A helical minibinder against a Vibrionaceae lysyl-tRNA synthetase

The site on this lysyl-tRNA synthetase from Vibrionaceae posed a problem of mixed chemistry. Its strands offered nonpolar side chains and exposed backbone, bordered by aspartates and glutamates. A partner had to cover the greasy surface while satisfying the polar groups around it.

The target sequence was MKLKQLKSWIQAHPDNVPHCYVIAHAGGAQYVVEVDVKQKLEPLKEDHTDEVMHFDSLDQVSEKLRKIGVKQATLRLMDPYDEFGPAEASCKEDMDITL

The starting binder, with 64 residues and two helices, was SDEHRRRLFLFRVRVLLEFIRFLIRKGGSEENIRMIRKAIRLIPRLIRRYIRFLRRRRRRRRSQ

In silico complex, binder last:
């Protein structure tokens, strides 16, 4: 989903903002945003290149998402080695974030 | 690899610290305080698991 598509959706449906996940996982100091569209997560993409947007900080994510009307998201830590433990049975840890 | 596992551990600790700093800057809402506590509790869990990984690696080296 491109940034302008998400922005247009929010403008048309301000009371039905899609839930966003801020993904932090192995391989770098970068975050990716995924948008919940009809119960499927789609990466947020740049308008011109169709490449997945990458962010270097939570401040950058917050600035971009607040600007288009997203006020709440979930920070997701991906754990491919199950470091959060077998008792959780998940390769991820979710935390609420107010943008 | 051991280096990859070390970099992953350090990255996750850094993300949790950035998240805590971000929430502190946003203010002391009850929800933000709860999320800060959750993030703080995750850090020692990551440390313990990384130490356990290092101990398992040492046992395999000694058996070779």
């Amino acid at each position: 989903m491109k940034l302008k598509q998400l922005k247009s959706w929010i403008q048309a449906h301000p009371d039905n903002v899609p839930h966003c996940y801020v993904i932090a996982h192995a391989g770098g100091a970068q975050y990716v945003v995924e948008v919940d569209v009809k119960q499927k997560l789609e990466p947020l993409k740049e308008d011109h290149t169709d490449e997945v947007m990458h962010f270097d900080s939570l401040d950058q994510v917050s600035e971009k998402l607040r600007k288009i009307g997203v006020k709440q998201a979930t920070l997701r830590l991906m754990d491919p080695y199950d470091e959060f433990g077998p008792a959780e049975a998940s390769c991820k840890e979710d935390m609420d974030i107010t943008l | 690899s051991d280096e990859h596992r070390r970099r992953l551990f350090l990255f996750r600790v850094r993300v949790l610290l950035e998240f805590i700093r971000f929430l502190i800057r946003k203010g002391g809402s009850e929800e933000n305080i709860r999320m800060i506590r959750k993030a703080i509790r995750l850090i020692p869990r990551l440390i313990r698991r990384y130490i356990r990984f290092l101990r398992r690696r040492r046992r395999r080296r000694r058996s070779q």

The binder's first helix lay across the nonpolar surface, and its second ran beside target residues E93 to D96. Each round altered the current lead, initially the starting design, and was compared with it. All structures and binding effects were computed, and none was tested by experiment.

The first round made M35->L/R49->D in the binder's second helix. M35 had rested on target M95 and D96, while R49 grazed target D82 and E83. The predicted interaction lost much of its strength. L35 only brushed D96, and D49 had no stable partner. Lost packing and a carboxylate near an acidic loop could both have contributed.

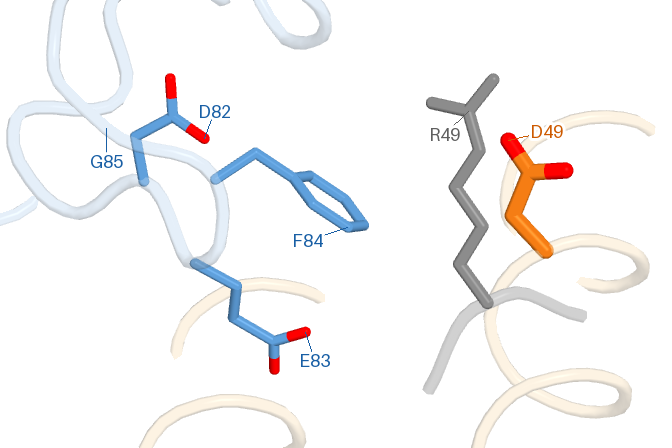
R49->D near target D82, E83 and F84, with the old side chain gray, the new one orange and target residues blue. The close-ups each come from a single predicted structure, whose polar contacts are dashed; the text follows the consensus of the predictions, so the two can differ.

Next came N32->Q/K38->S. Binder N32 had skimmed target T98, whereas K38 formed a salt bridge with target E93, hydrogen bonded to the D94 backbone and lay against M95. This binder was predicted to engage the target far less tightly. Neither new residue kept a steady contact. Serine was probably too short to replace lysine, although the two substitutions were not separated.

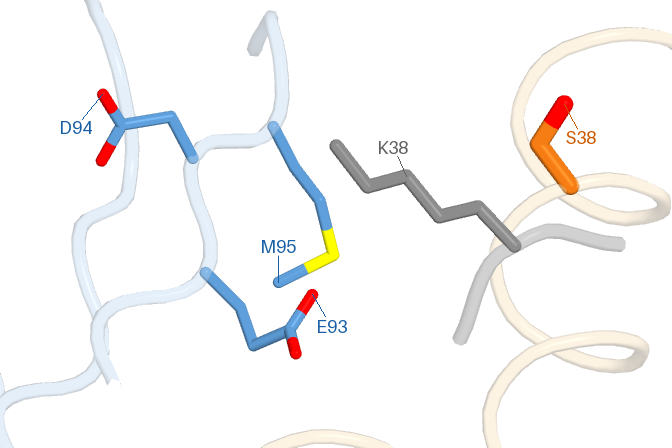
K38->S beside target E93, D94 and M95.

The third round combined F11->Q/K26->R/L42->T/L46->K. Binder F11 had covered target A24, H25, G28 and A29, and K26 had held target L99 by packing and a backbone hydrogen bond. L42 lay on target E93 and M95, and L46 was free. Adding these was expected to leave binding about the same, and the lead was retained. Q11 hydrogen bonded to the target backbone at H25 and G28, R26 and T42 preserved their predecessors' contacts, and K46 paired with target D79. These polar gains may have offset packing lost along the first helix.

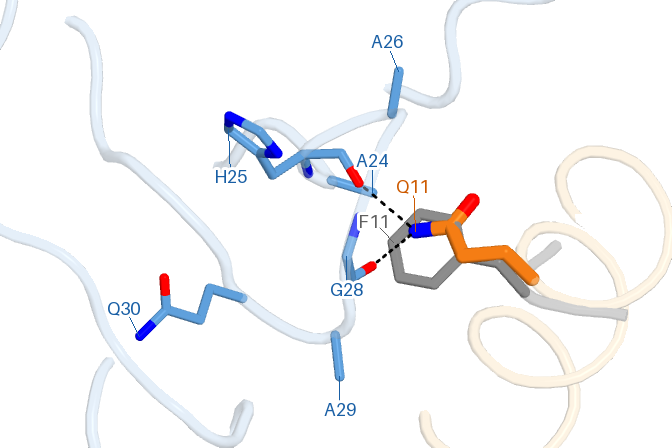
F11->Q beside target A24, H25, G28 and A29.

In H4->Y/M35->N/K38->R/R49->E, the binder gave up a histidine hydrogen bonded to target Y81, along with the three second-helix residues facing target E93 to D96, D82 and E83. The modelled hold became looser. Y4 lay on target P80, N35 bonded to the D96 backbone, R38 reproduced the lysine's contacts, and E49 found no partner. The lost Y81 bond and another acid at position 49 were plausible costs.

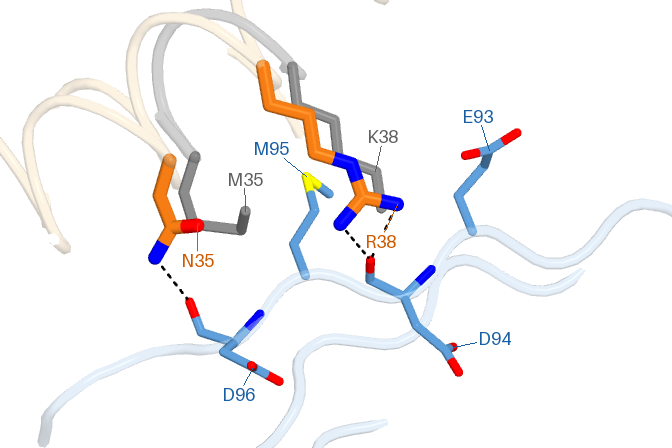
K38->R and M35->N along target E93 to D96.

F11->H/F22->G replaced two aromatic rings of the first helix, one over the target's A24 to A29 stretch and the other against target L58, D59, S62 and I97. The computed affinity trailed that of the current lead. H11 bonded to the target's H25 backbone, G22 scarcely reached D59, and the binder shifted. Glycine offers no side chain and tends to destabilize helices, which may have mattered here.

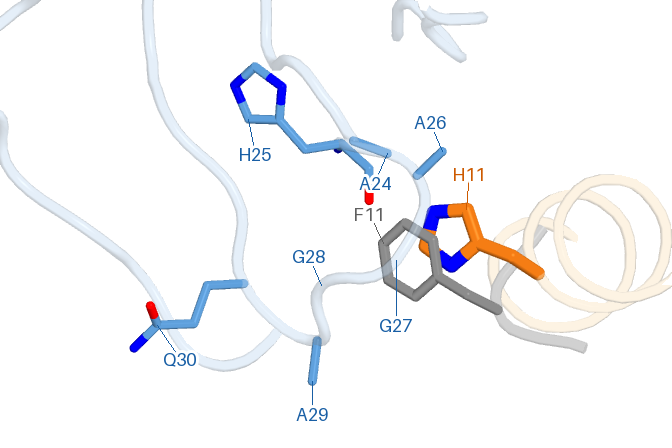
F11->H near target A24, H25, A26 and A29.

The sixth round made K26->Y/L46->M. Binder K26 had gripped target L99 despite the nearby positive charge of target R66, and L46 had no regular contact. The variant was predicted to bind less tightly. Y26 merely grazed target D59, and M46 remained free. The link to the end of the target chain was apparently worth more than relief from charge repulsion.

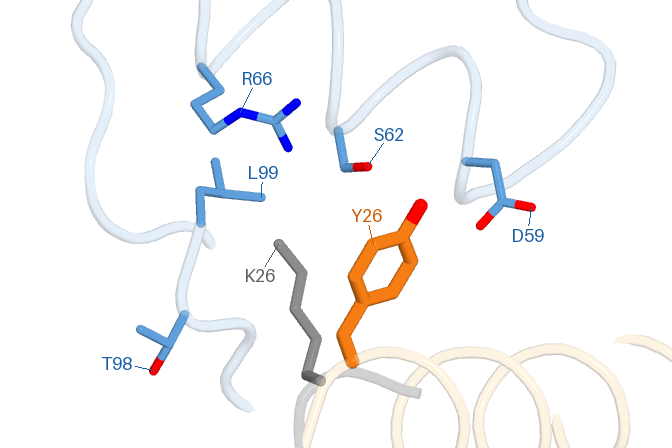
K26->Y among target D59, S62, R66 and L99.

L8->H/R12->K/V15->F/M35->V followed. Binder L8 had touched target A26 and Y81, R12 had bonded to the M78 backbone and paired with D79, V15 sat on A24, Y31 and L77, and M35 on M95 and D96. The modelled interaction weakened greatly. H8 lost Y81, K12 kept only D79, and V35 kept only M95. F15 additionally reached target L75, but neighbouring binder L16 lost its packing. Crowding by the ring was one possible cause among several.

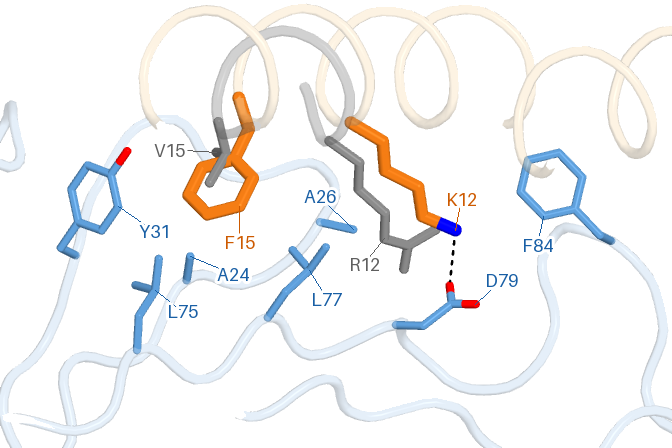
V15->F and R12->K near target A24, Y31, L75, L77 and D79.

The eighth round made only L16->F, at a binder leucine seated against target L77 and M95. The binder was expected to engage the target far less tightly. No reliable bound arrangement emerged, so new contacts could not be assigned. The position probably lacked room for a rigid aromatic ring.

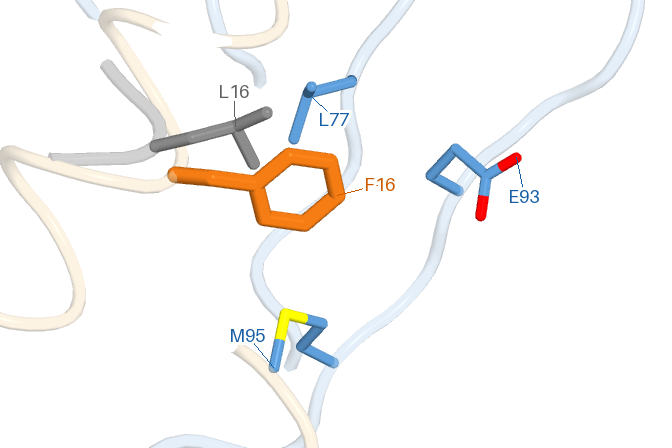
L16->F near target L77, E93 and M95.

R12->L, also alone, removed the binder arginine that bonded to the target's M78 backbone and paired with D79. The substitution made about no difference to predicted binding and was not kept. L12 touched both residues only lightly. The arginine's polar contacts evidently brought little net benefit, perhaps because they had to compete with water.

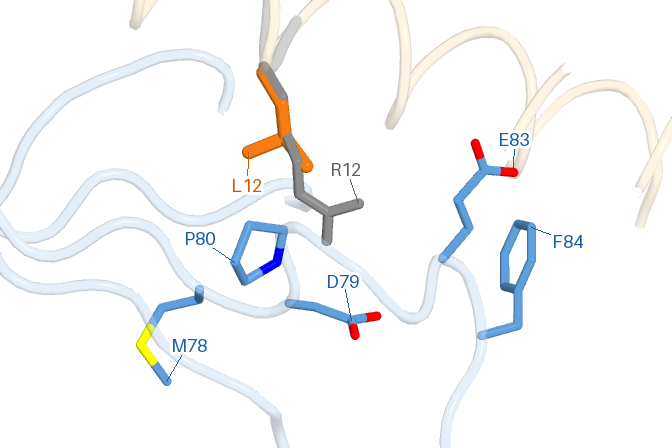
R12->L beside target M78, D79 and P80.

R12->Q/K38->E altered both that arginine and the binder lysine attached to target E93, D94 and M95. The pair left the computed hold looser. Q12 retained the M78 backbone bond, while E38 lost all steady contact. Since position 12 had just tolerated losing its charge, suspicion fell on the charge reversal beside target E93.

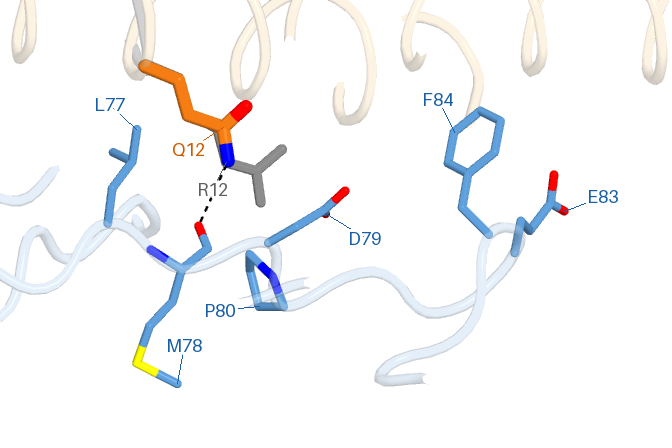
R12->Q near target L77, M78 and D79.

L8->A/F22->L reduced two side chains of the first helix. L8 had rested on target A26 and Y81, and F22 on target L58, D59, S62 and I97. The predicted affinity exceeded that of the current lead, and this variant replaced it. A8 made only light contact, and L22 kept L58. Elsewhere, binder R5 gained a hydrogen bond to the target's Y81 backbone, and V15 reached target L75. Less bulk may have let the helix settle better, though neither substitution could be credited alone.

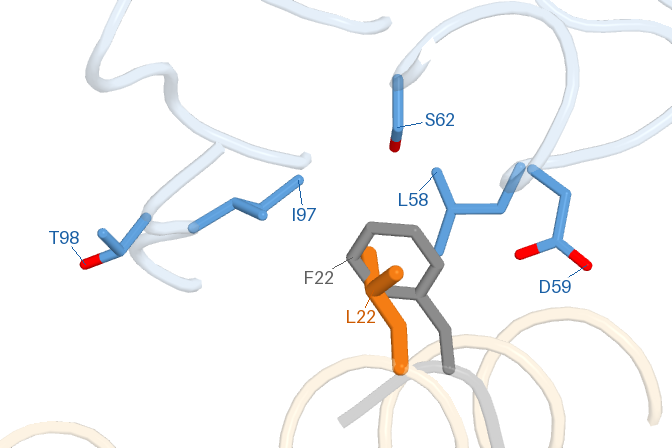
F22->L beside target L58, D59, S62 and I97.

The new lead then received F19->R/R21->L/A39->L/L42->M. Binder F19 had lain among target L58, L75, M95 and I97, R21 had paired with D59, A39 had grazed M95, and L42 had touched E93 and M95. The modelled variant bound less tightly. R19 kept only L75 and M95, the other three had no lasting contacts, and the binder moved. A charge on nonpolar surface and a broken salt bridge were both likely liabilities.

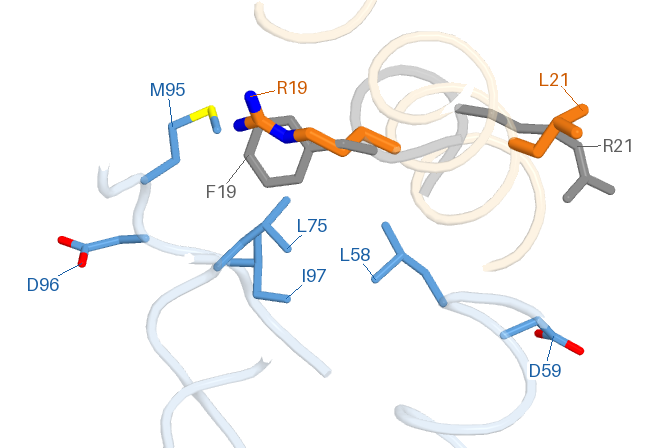
F19->R and R21->L near target L58, D59, L75, M95 and I97.

The thirteenth round returned to R12->L. In the current lead, this arginine lay on target L77 and D79 and bonded to the M78 backbone. The predicted interaction gained strength, and the substitution was carried forward. L12 packed against target A26 and D79, and binder A8 settled onto A26. The same change had been neutral earlier, suggesting that the smaller residues at 8 and 22 had altered how leucine could fit.

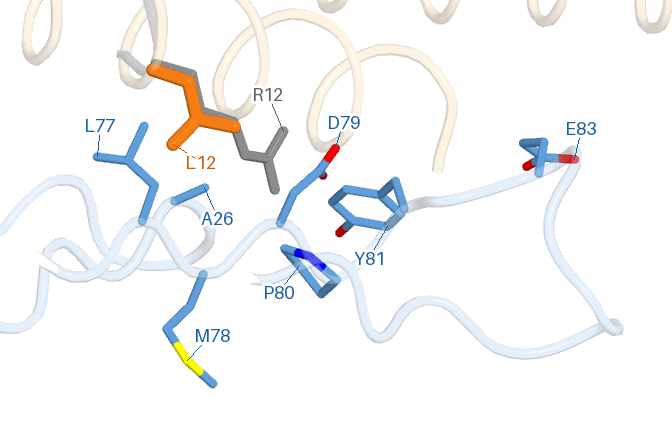
R12->L among target A26, L77, M78 and D79.

R5->V replaced a binder arginine that lay on target Y81, bonded to its backbone and formed a salt bridge with E83. This binder was computed to engage the target less tightly. V5 touched target E83 and F84, while binder A8 lost Y81. Valine could supply neither polar interaction, which probably loosened this end of the helix.

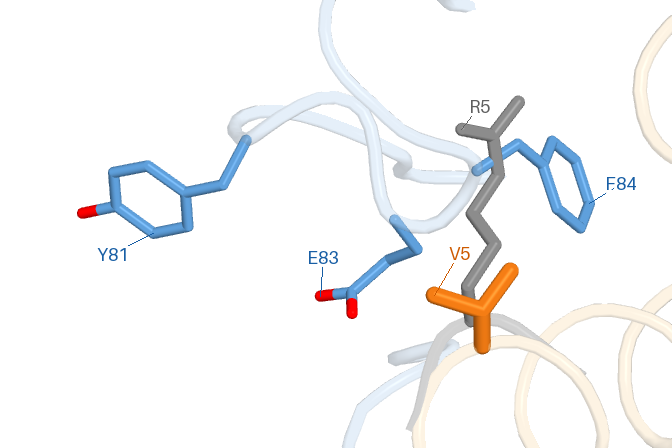
R5->V near target Y81, E83 and F84.

L16->A/F19->A/M35->Q/Y50->H came next. Binder L16 had packed on target L77 and M95, F19 on L58, L75 and M95 to I97, and M35 on M95 and D96, while Y50 was free. Together they were expected to tighten binding, and the variant became the current lead. A16 and H50 had no steady contacts, and A19 barely reached the target. Q35 hydrogen bonded to the D96 backbone, and binder H4 and L23 gained packing on target Y81 and I97. Reduced bulk may have eased the helix's seating, but the contacts did not fully explain the gain.

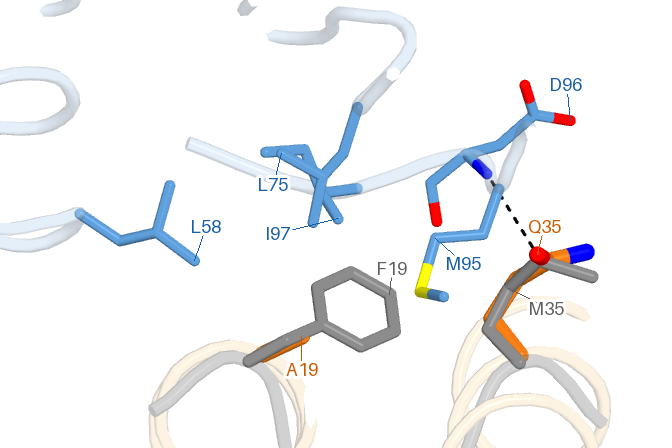
F19->A and M35->Q near target L58, L75, M95, D96 and I97.

R60->L changed a residue near the binder's C-terminus with no regular target contact. The predicted hold stayed about as it was, and the lead stood. L60 was equally unengaged, as expected outside the interface, although binder H4 lost its packing on target Y81.

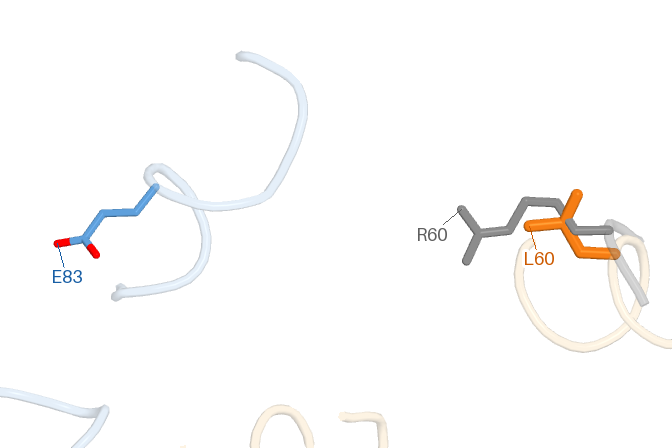
R60->L with target E83.

R5->V/K26->L changed both ends of the first helix, where R5 had bonded to the target's Y81 backbone and K26 had lain on target T98 and L99, bonding to the L99 backbone. The computed affinity fell below the current lead's. V5 still touched Y81 and L26 brushed I97 and T98, but both hydrogen bonds were gone. R5->V had already been unfavorable alone, so the share due to L26 was uncertain.

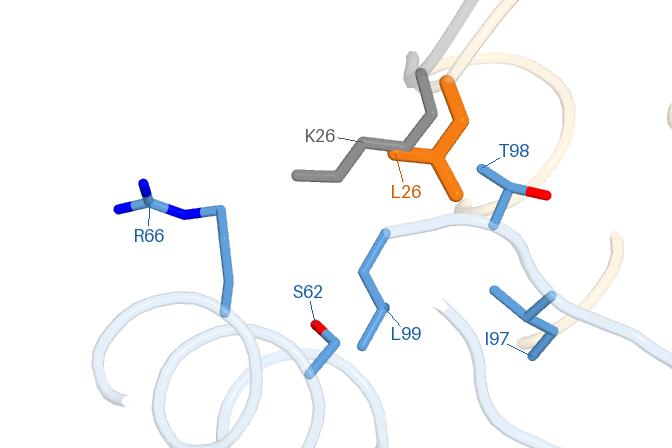
K26->L near target R66, I97, T98 and L99.

The eighteenth round made E18->H/L22->A. Binder E18 had hydrogen bonded to target Y31 and the L58 backbone while packing on S57 and L58. L22 only skimmed target D59, S62, I97 and T98. The variant was predicted to bind far less tightly. H18 still touched L58 but bonded to D59 instead, and A22 lost contact. The binder shifted, breaking its R21 salt bridge with D59. The glutamate's two bonds had probably fixed the helix in register, though A22 may have contributed to the loss.

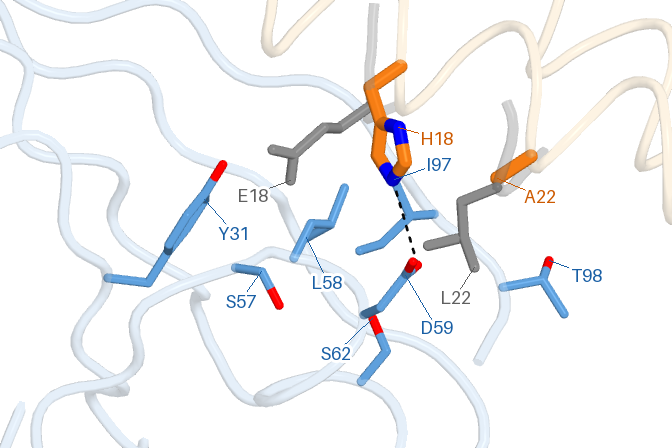
E18->H and L22->A near target Y31, S57, L58 and D59.

K26->M/Q35->E/L42->H/R49->A altered the binder residues touching, respectively, target T98 and L99, D96, E93, and the acids D79 and D82, with which R49 now formed salt bridges. The modelled interaction lost much of its strength. M26 kept only T98, and E35 retained its backbone bond but placed a negative charge beside D96. H42 touched target L77 and E93, and A49 touched Y81. Poorer charge matching and the lost L99 bond probably acted together.

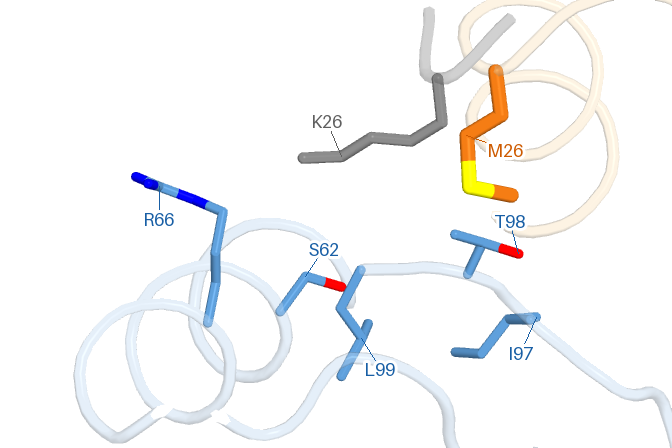
K26->M near target R66, T98 and L99.

The best design was the lead from the fifteenth round, carrying L8->A/R12->L/L16->A/F19->A/F22->L/M35->Q/Y50->H. It was predicted to bind far better than the starting design, with a confidently modelled interface.

Its sequence was SDEHRRRAFLFLVRVALEAIRLLIRKGGSEENIRQIRKAIRLIPRLIRRHIRFLRRRRRRRRSQ

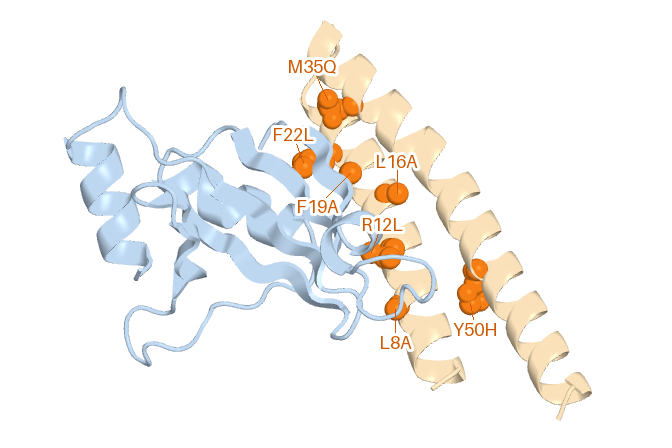
The final complex, with the target pale blue, the binder pale orange and side chains differing from the start shown as orange spheres.

The predictions favored a first helix with modest nonpolar side chains: alanine at binder positions 8, 16 and 19, leucine at 12 and 22, and the original valine at 15. These faced target A24, A26, Y31, L58, L75 and L77, while binder F11 covered the target's A24 to Y31 stretch and L23 met I97. Most of these preferences came from combined substitutions, and glutamine at 11 was tolerated in one combination.

Around that core, the models favored polar anchors: binder R5 to the target's Y81 backbone, E18 to Y31 and the L58 backbone, a lysine or arginine at 26 to L99, and neutral Q35 to the D96 backbone. Long basic side chains suited the acidic rim, with binder R21 and R25 at target D59, K38 at the D94 backbone, R45 at E93, and R49 at D79 and D82. The predictions argued against an aromatic ring at binder position 16 and, less directly, against a ring at 15, a charge at 19, trimming 22 to alanine or glycine, and acids at 35, 38 or 49.